Mutating a nanobody against a bacterial 2Fe-2S ferredoxin-type protein

A lone arginine stands out in the otherwise acidic and hydrophobic site studied here, on a bacterial 2Fe-2S ferredoxin-type domain-containing protein. The binder was a 126-residue nanobody. All complexes were modelled, and all binding outcomes were computed from those models rather than measured.

Target sequence: MTELDARVDAELETQSQAAEDQSPGAITIHLDGSTASVPPKPGETLLDSARRAGLGPPFSCEAGNCGTCMALLTEGRATMRTNDALTEDEVDEGYVLTCQAVPDTPTVTVTYDE

Starting nanobody: QVQLVESGGGLVQAGGSLRLSCAVSGRTFSIRVVGWFRQAPGKEREFVAGIAWKTGRTYVADSAKGRFTISRDNAKNSVYLQMDSLKPEDTALYYCAADEGVVSPKNPREDYFDYWGQGTQVTVSS

Structure prediction before any mutation:
């Protein structure tokens, strides 16, 4: 199968069909001095949002037991599915494991650059 | 499943002090932050102060710094807001609120909090 032939064309077909997606939120990611934003997808982790935005976010375990995908939440709220790597103090400062964190507010901003 | 009950509001002269209490009950093990918001007549509800339930880290809005202190008593499942040097501008309905998610500690907003109390009135006279 070829991703380029189906995915690019599906974007044209799907987007014209899915014009009703008017959630006004945005997931904004700062990485390596760059900033990118994508609309939220229900249930999508912040790490996957960063990938969808065309960034190369850091990751390793993607299971919540290492700190590689750690980022600082600077706007909004998120819930981590699992957290076996961040201390309570780090979480209280706003750090999340982006591989486990799902946005709870329409607008969320995270930075990997802290 | 989490319930919050405020008390301690009342009428006080400018320059005076009040201590607000928030009793937290229910499934308290899931709470991350307990905080105080206030709403003056004709204004939006604004964050005043919050405390991390487990660690005791405090978060205080600029308008309250130096005058208000937030604390907790884990044995009583209660959070306190000590308000000193009160001004007429502090007159508002004060709400206790609680949250289970990770919130940005910078400029917390009311839509980040899941649980709310009924409010307790604070009136500061000139």
């Amino acid at each position: 199968m070829t991703e380029l032939d189906a995915r690019v064309d599906a974007e044209l077909e799907t987007q014209s069909q899915a014009a009703e997606d008017q959630s006004p939120g945005a997931i904004t990611i700062h990485l390596d001095g760059s900033t990118a934003s994508v609309p939220p997808k229900p249930g999508e982790t912040l790490l996957d949002s960063a990938r969808r935005a065309g960034l190369g976010p850091p990751f390793s375990c993607e299971a919540g037991n290492c700190g590689t995908c750690m980022a600082l939440l600077t706007e909004g709220r998120a819930t981590m599915r699992t957290n076996d790597a961040l201390t309570e103090d780090e979480v209280d400062e706003g750090y999340v494991l982006t591989c486990q964190a799902v946005p709870d507010t329409p607008t969320v901003t995270v930075t990997y650059d802290e | 499943q989490v319930q919050l009950v405020e008390s301690g509001g009342g009428l006080v002269q400018a320059g005076g002090s009040l201590r607000l209490s928030c009793a937290v009950s229910g499934r308290t093990f899931s709470i991350r932050v307990v905080g105080w918001f206030r709403q003056a007549p004709g204004k939006e509800r604004e964050f005043v102060a919050g405390i991390a339930w487990k660690t005791g880290r405090t978060y205080v809005a600029d308008s309250a710094k130096g005058r208000f202190t937030i604390s907790r008593d884990n044995a009583k499942n209660s959070v306190y807001l000590q308000m000193d040097s009160l001004k007429p501008e502090d007159t508002a309905l004060y709400y206790c609120a609680a949250d289970e998610g990770v919130v940005s500690p910078k400029n917390p907003r009311e839509d980040y909090f899941d649980y709310w109390g009924q409010g307790t009135q604070v009136t500061v006279s000139s």

Numbering runs sequentially along each chain. The nanobody's CDR1 and CDR2 faced the target's acidic helix, from Glu88 to Glu93, while CDR3 lay along the target's Leu73 to Ala78, which includes that arginine, Arg77. Each candidate was made by mutating the running best.

The first candidate combined T55Y, D99W and V102Y. Binder Thr55 had hydrogen-bonded to target Asp92, Asp99 had paired with target Arg77, and Val102 had rested on target Val91, Gly94 and Val96. The predicted effect was strongly unfavorable for binding. No reliable pose emerged; the aromatic rings may have crowded the interface, but none could be blamed individually.

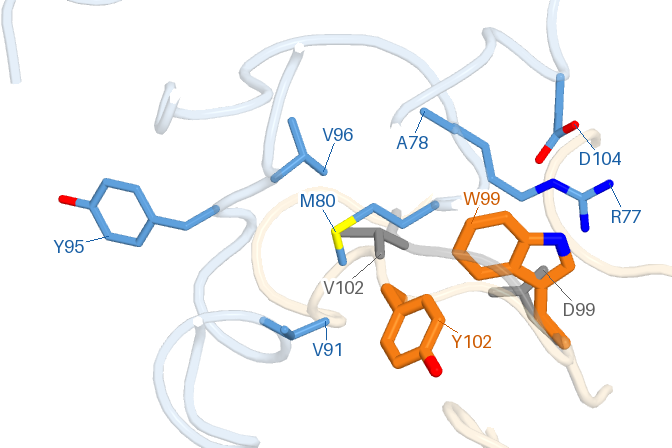
V102Y and D99W overlaid on the earlier pose near target Arg77, Val91 and Val96, with old side chains gray, new ones orange and target residues blue. In every panel, a dashed line is a polar contact in that particular model; the text follows the consensus of the predictions, so the two can differ.

S104A altered a CDR3 serine that lay against target Leu73, Thr74 and Glu75 and hydrogen-bonded to the Thr74 backbone. With S104A in place, the binder was predicted to outperform the running best, and the mutation was kept. Alanine lost that bond but retained the packing and a backbone hydrogen bond to target Gly76. A small nonpolar group apparently suited this spot better than a hydroxyl.

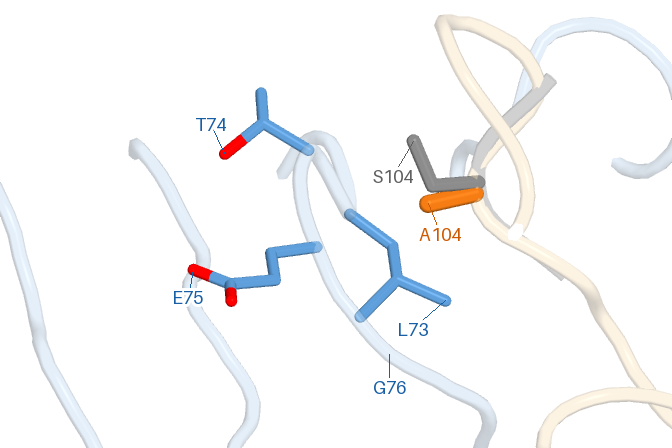
S104A beside target Leu73, Thr74, Glu75 and Gly76.

T55E, R109I and D114W came together. Binder Thr55 bonded to target Asp92, Arg109 grazed target Glu75, and Asp114 formed a salt bridge with target Arg77. The set likely made a much looser binder than the running best. The complex could not be modelled with confidence. Adding an acid beside the acidic helix and removing a partner of Arg77 were both plausible causes.

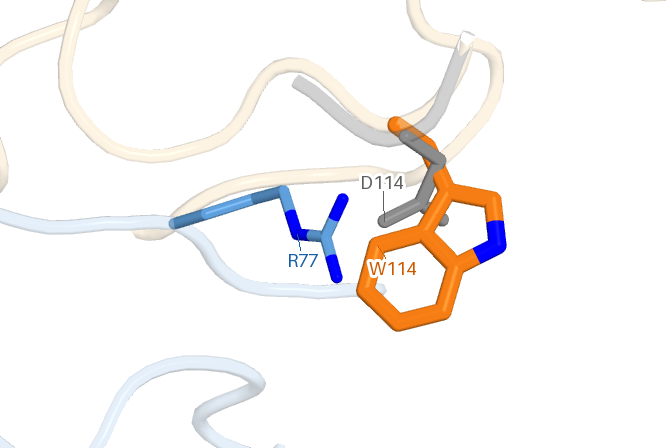
D114W overlaid on the earlier pose beside target Arg77.

V102P, Y112D and F113I all fell in CDR3. Val102 shared a backbone hydrogen bond with target Ala78, Tyr112 bonded to target Gly76 and Arg77, and Phe113 brushed Arg77. Once they were introduced, the predicted interaction weakened sharply. No dependable pose remained. Proline lacks an amide hydrogen and could have broken the backbone pairing, although its effect was not isolated.

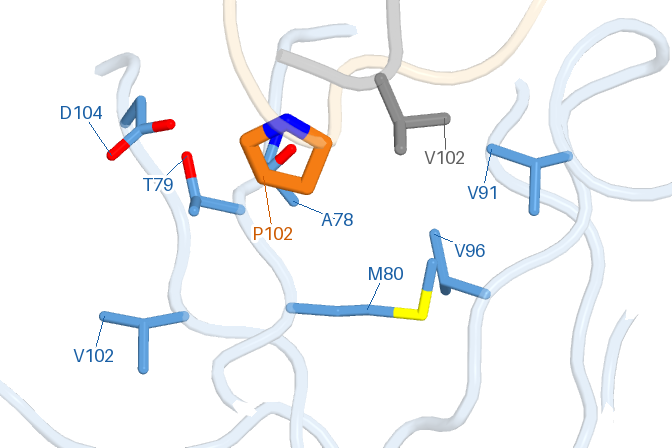
V102P overlaid on the earlier pose near target Ala78, Met80, Val91 and Val96.

D99Y replaced the CDR3 aspartate that leaned on target Arg77 and formed a salt bridge with it. The computed effect was favorable for binding, and Tyr99 joined Ala104 in the running best. Tyrosine only skimmed Arg77, while binder Thr55 regained contact with target Asp89. The contacts hardly explained the gain, but this salt bridge appeared dispensable.

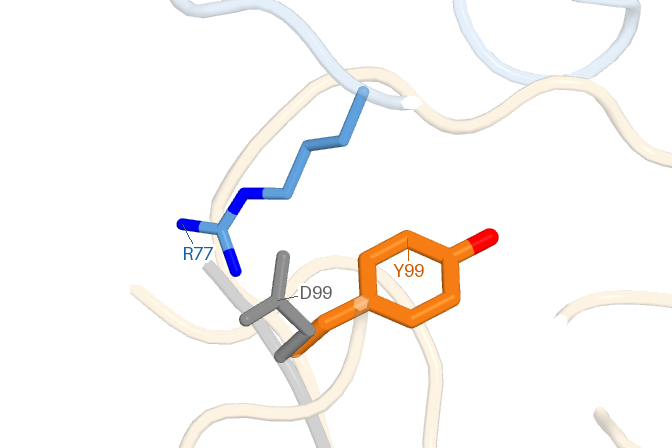
D99Y beside target Arg77.

G56R changed a CDR2 glycine with no stable target contact. With it in place, the modelled binder fell far below the running best. The arginine found no lasting partner, and the pose shifted, with binder Val103 taking over from Val102 at target Ala78 and Val91. Glycine may have permitted a loop shape that arginine could not adopt.

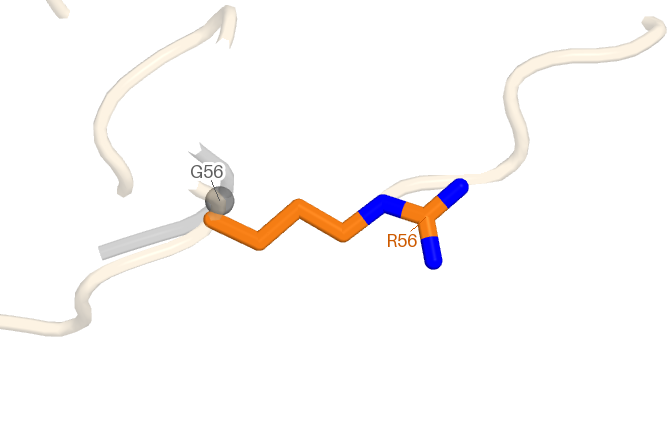
G56R, with no target residue close enough to be drawn.

R32N removed the CDR1 arginine that formed salt bridges with target Glu88 and Asp92 and lay against Val91. It likely made a looser binder than the running best. Asparagine kept only a faint contact with Val91, and binder Lys54 also lost its salt bridge to Glu88. The short, neutral side chain presumably could not engage the two acids.

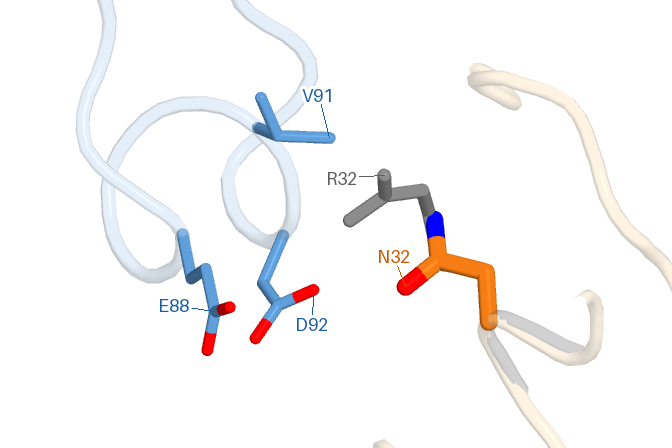
R32N near target Glu88, Val91 and Asp92.

E100T altered a CDR3 glutamate in marginal contact with target Arg77. Once it was introduced, the predicted interaction weakened greatly. No trustworthy pose was obtained, which so slight a contact did not explain.

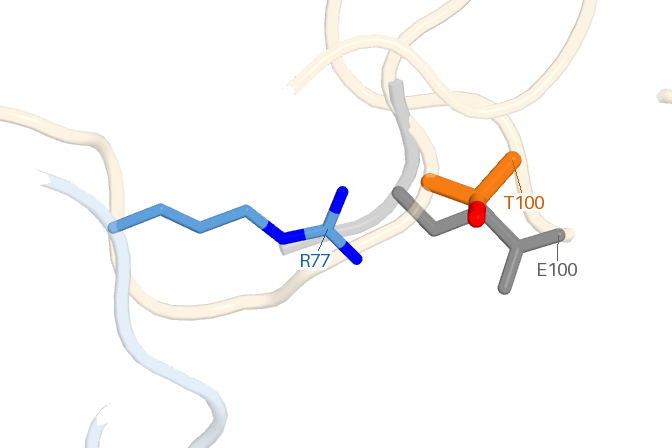
E100T overlaid on the earlier pose near target Arg77.

R57S shortened the CDR2 arginine that lay across target Asp92 and Glu93 and formed a salt bridge with the latter. The predicted effect was unfavorable for binding. Serine made no persistent contact, probably because it lacked the reach and the charge.

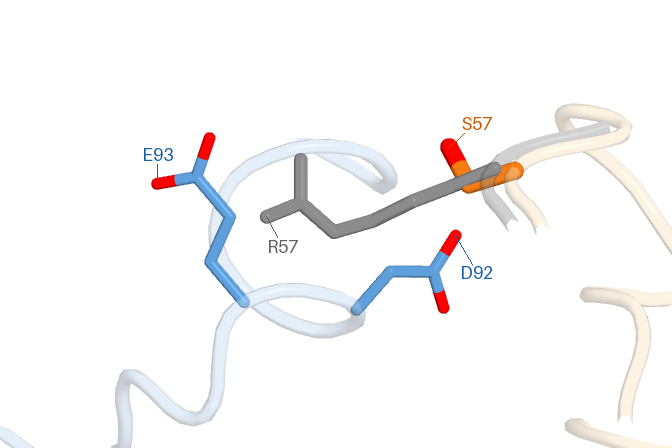
R57S near target Asp92 and Glu93.

A104T enlarged the CDR3 alanine nestled against target Leu73, Thr74 and Glu75. With it in place, the binder was predicted to underperform the running best by a wide margin. Threonine touched only Thr74 and lost the backbone bond to target Gly76, suggesting too little room for a branched side chain.

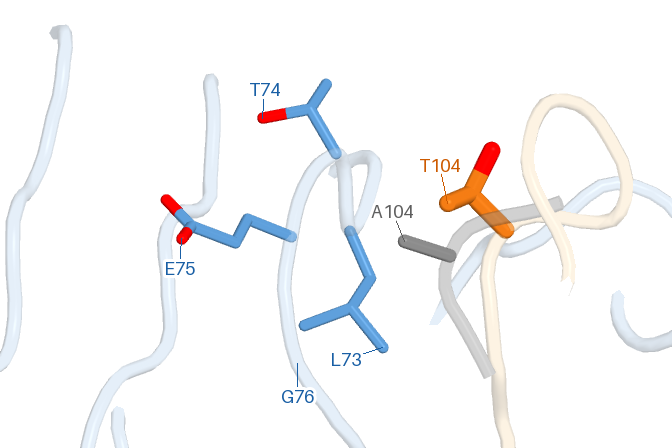
A104T beside target Leu73, Thr74, Glu75 and Gly76.

R57K exchanged the binder arginine spanning target Asp92 and Glu93 for another basic residue. It likely made the binder neither tighter nor looser, and the running best stood. Lysine covered both acids without the salt bridge, so a long, positive side chain seemed sufficient.

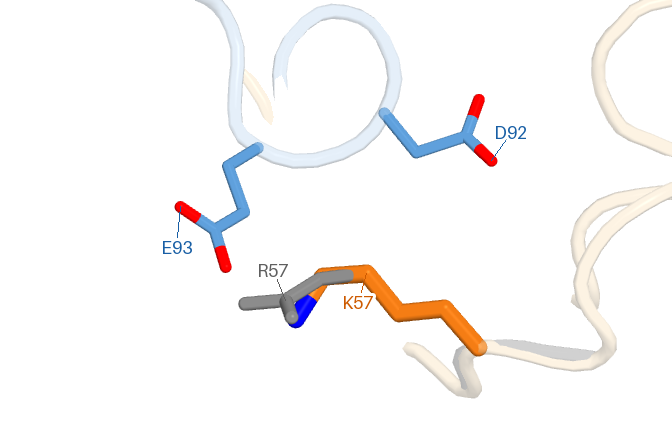
R57K beside target Asp92 and Glu93.

K54P, Y99F and V102A were applied together. Binder Lys54 had paired with target Glu88, Tyr99 had skimmed target Arg77, and Val102 had covered the target's Val91 and Val96. Once they were introduced, the modelled interaction weakened severely. Pro54 merely touched Glu88, Phe99 still skimmed Arg77, and Ala102 moved to Arg77 as binder Val103 took the backbone bond to target Ala78. Lost charge and a slipped CDR3 may both have contributed.

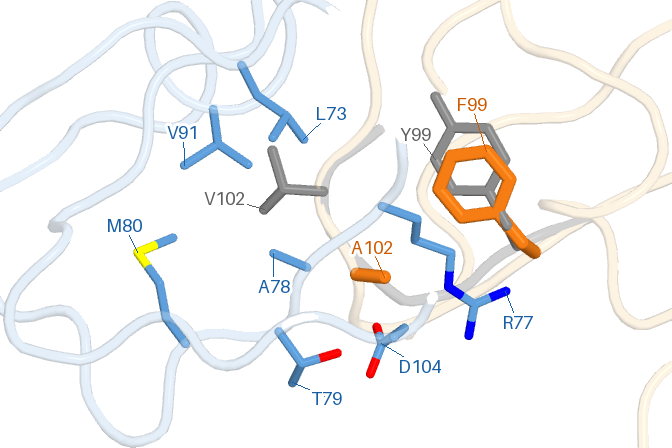
V102A and Y99F near target Arg77, Ala78, Met80 and Val91.

R32L, A52H and R57H changed three binder residues that all contacted target Asp92, the arginines also forming salt bridges along the helix. The predicted effect was strongly unfavorable for binding. No credible pose was found, perhaps because two positive charges were lost while histidine added bulk at position 52.

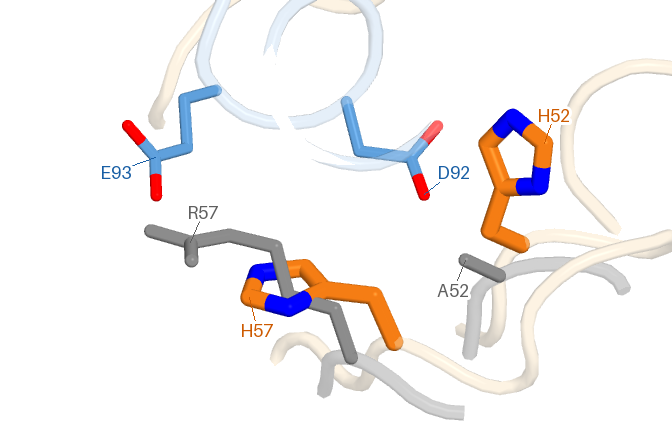
R57H and A52H overlaid on the earlier pose near target Asp92 and Glu93.

R57N, P105N and D111Y formed another candidate. Binder Arg57 and Pro105 both met target Glu93, whereas Asp111 had no regular partner. With these in place, the binder was computed to underperform the running best. Asn57 hydrogen-bonded to target Asp89 and Asp92, Asn105 to the Asp92 backbone, and Tyr111 to target Glu75. The new bonds may not have repaid the lost charge at position 57.

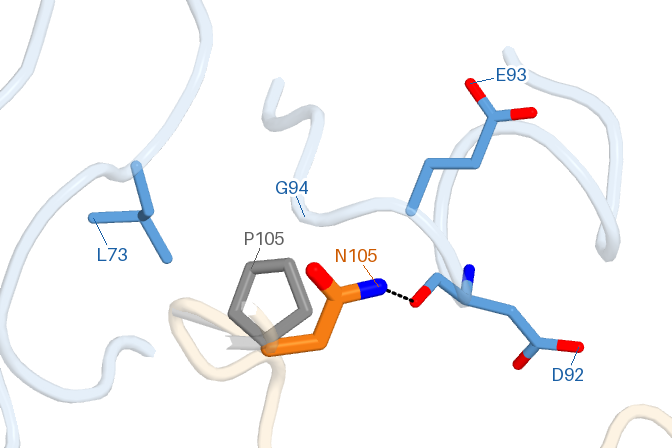
P105N near target Leu73, Asp92, Glu93 and Gly94.

Y99T, P108I and E110A lay in CDR3, where Tyr99 skimmed target Arg77 and the other two residues made no consistent contact. Together they likely made a tighter binder than the running best, and all were carried forward. Thr99 hydrogen-bonded to Arg77, while Ile108 and Ala110 stayed clear of the target. That bond may have helped, as might a changed loop shape or less negative charge; the contributions were not separated.

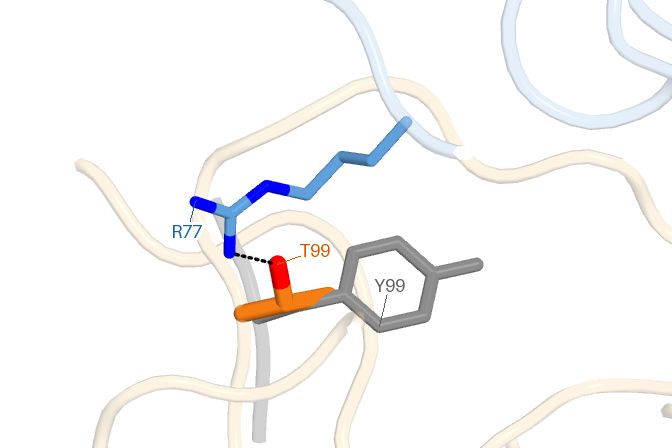
Y99T beside target Arg77.

E100T was then tested on this background, where binder Glu100 had no stable target contact. Once it was introduced, the predicted interaction persisted essentially unaltered, and the mutation was not kept. Threonine likewise found no partner. The contrast with its earlier result suggested a dependence on the surrounding loop.

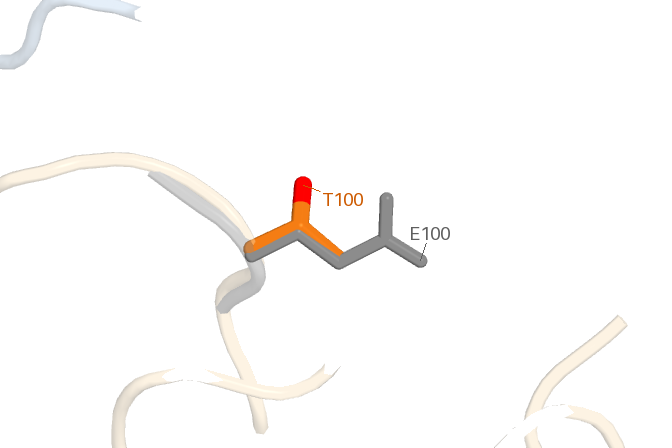
E100T, with no target residue near enough to be shown.

R32W replaced the CDR1 arginine bridging target Glu88 and Asp92. The computed effect was strongly unfavorable for binding. Tryptophan rested on target Val91 and Asp92, but both salt bridges vanished, and binder Ala52 lost touch with Asp92. Bulk was apparently no substitute for charge.

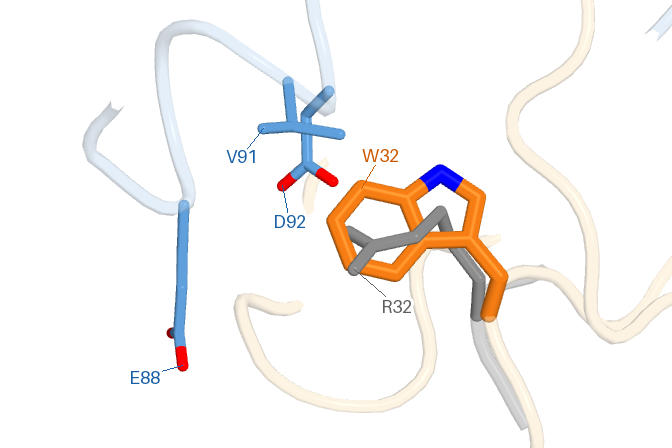
R32W beside target Glu88, Val91 and Asp92.

The best design overall carried D99T, S104A, P108I and E110A. It was predicted to bind far better than the starting nanobody, with a confidently modelled interface.

Final nanobody: QVQLVESGGGLVQAGGSLRLSCAVSGRTFSIRVVGWFRQAPGKEREFVAGIAWKTGRTYVADSAKGRFTISRDNAKNSVYLQMDSLKPEDTALYYCAATEGVVAPKNIRADYFDYWGQGTQVTVSS

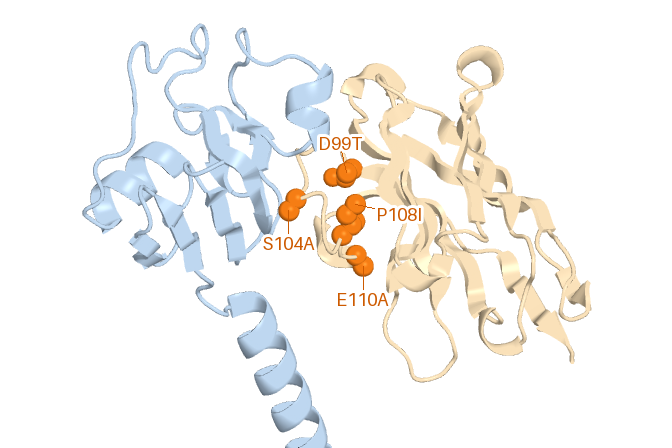
The final complex, with the target pale blue, the binder pale orange and side chains differing from the start as orange spheres.

Against this target, the predictions favored long, positive side chains facing the acidic helix: arginine at binder position 32, and arginine or lysine at 57. Binder Lys54, Thr55 and Tyr59 completed the polar network there, with glycine preferred to arginine at 56. In CDR3, the best design kept Val102 on the target's hydrophobic patch, used a small alanine at 104, and preserved their backbone bonds to target Ala78 and Gly76. It surrounded target Arg77 with Thr99, Val103, Tyr112 and Asp114, with no need for an acid at 99. The predictions argued against neutral replacements for the two arginines, branching at 104, and changes that pulled CDR3 out of its backbone pairing.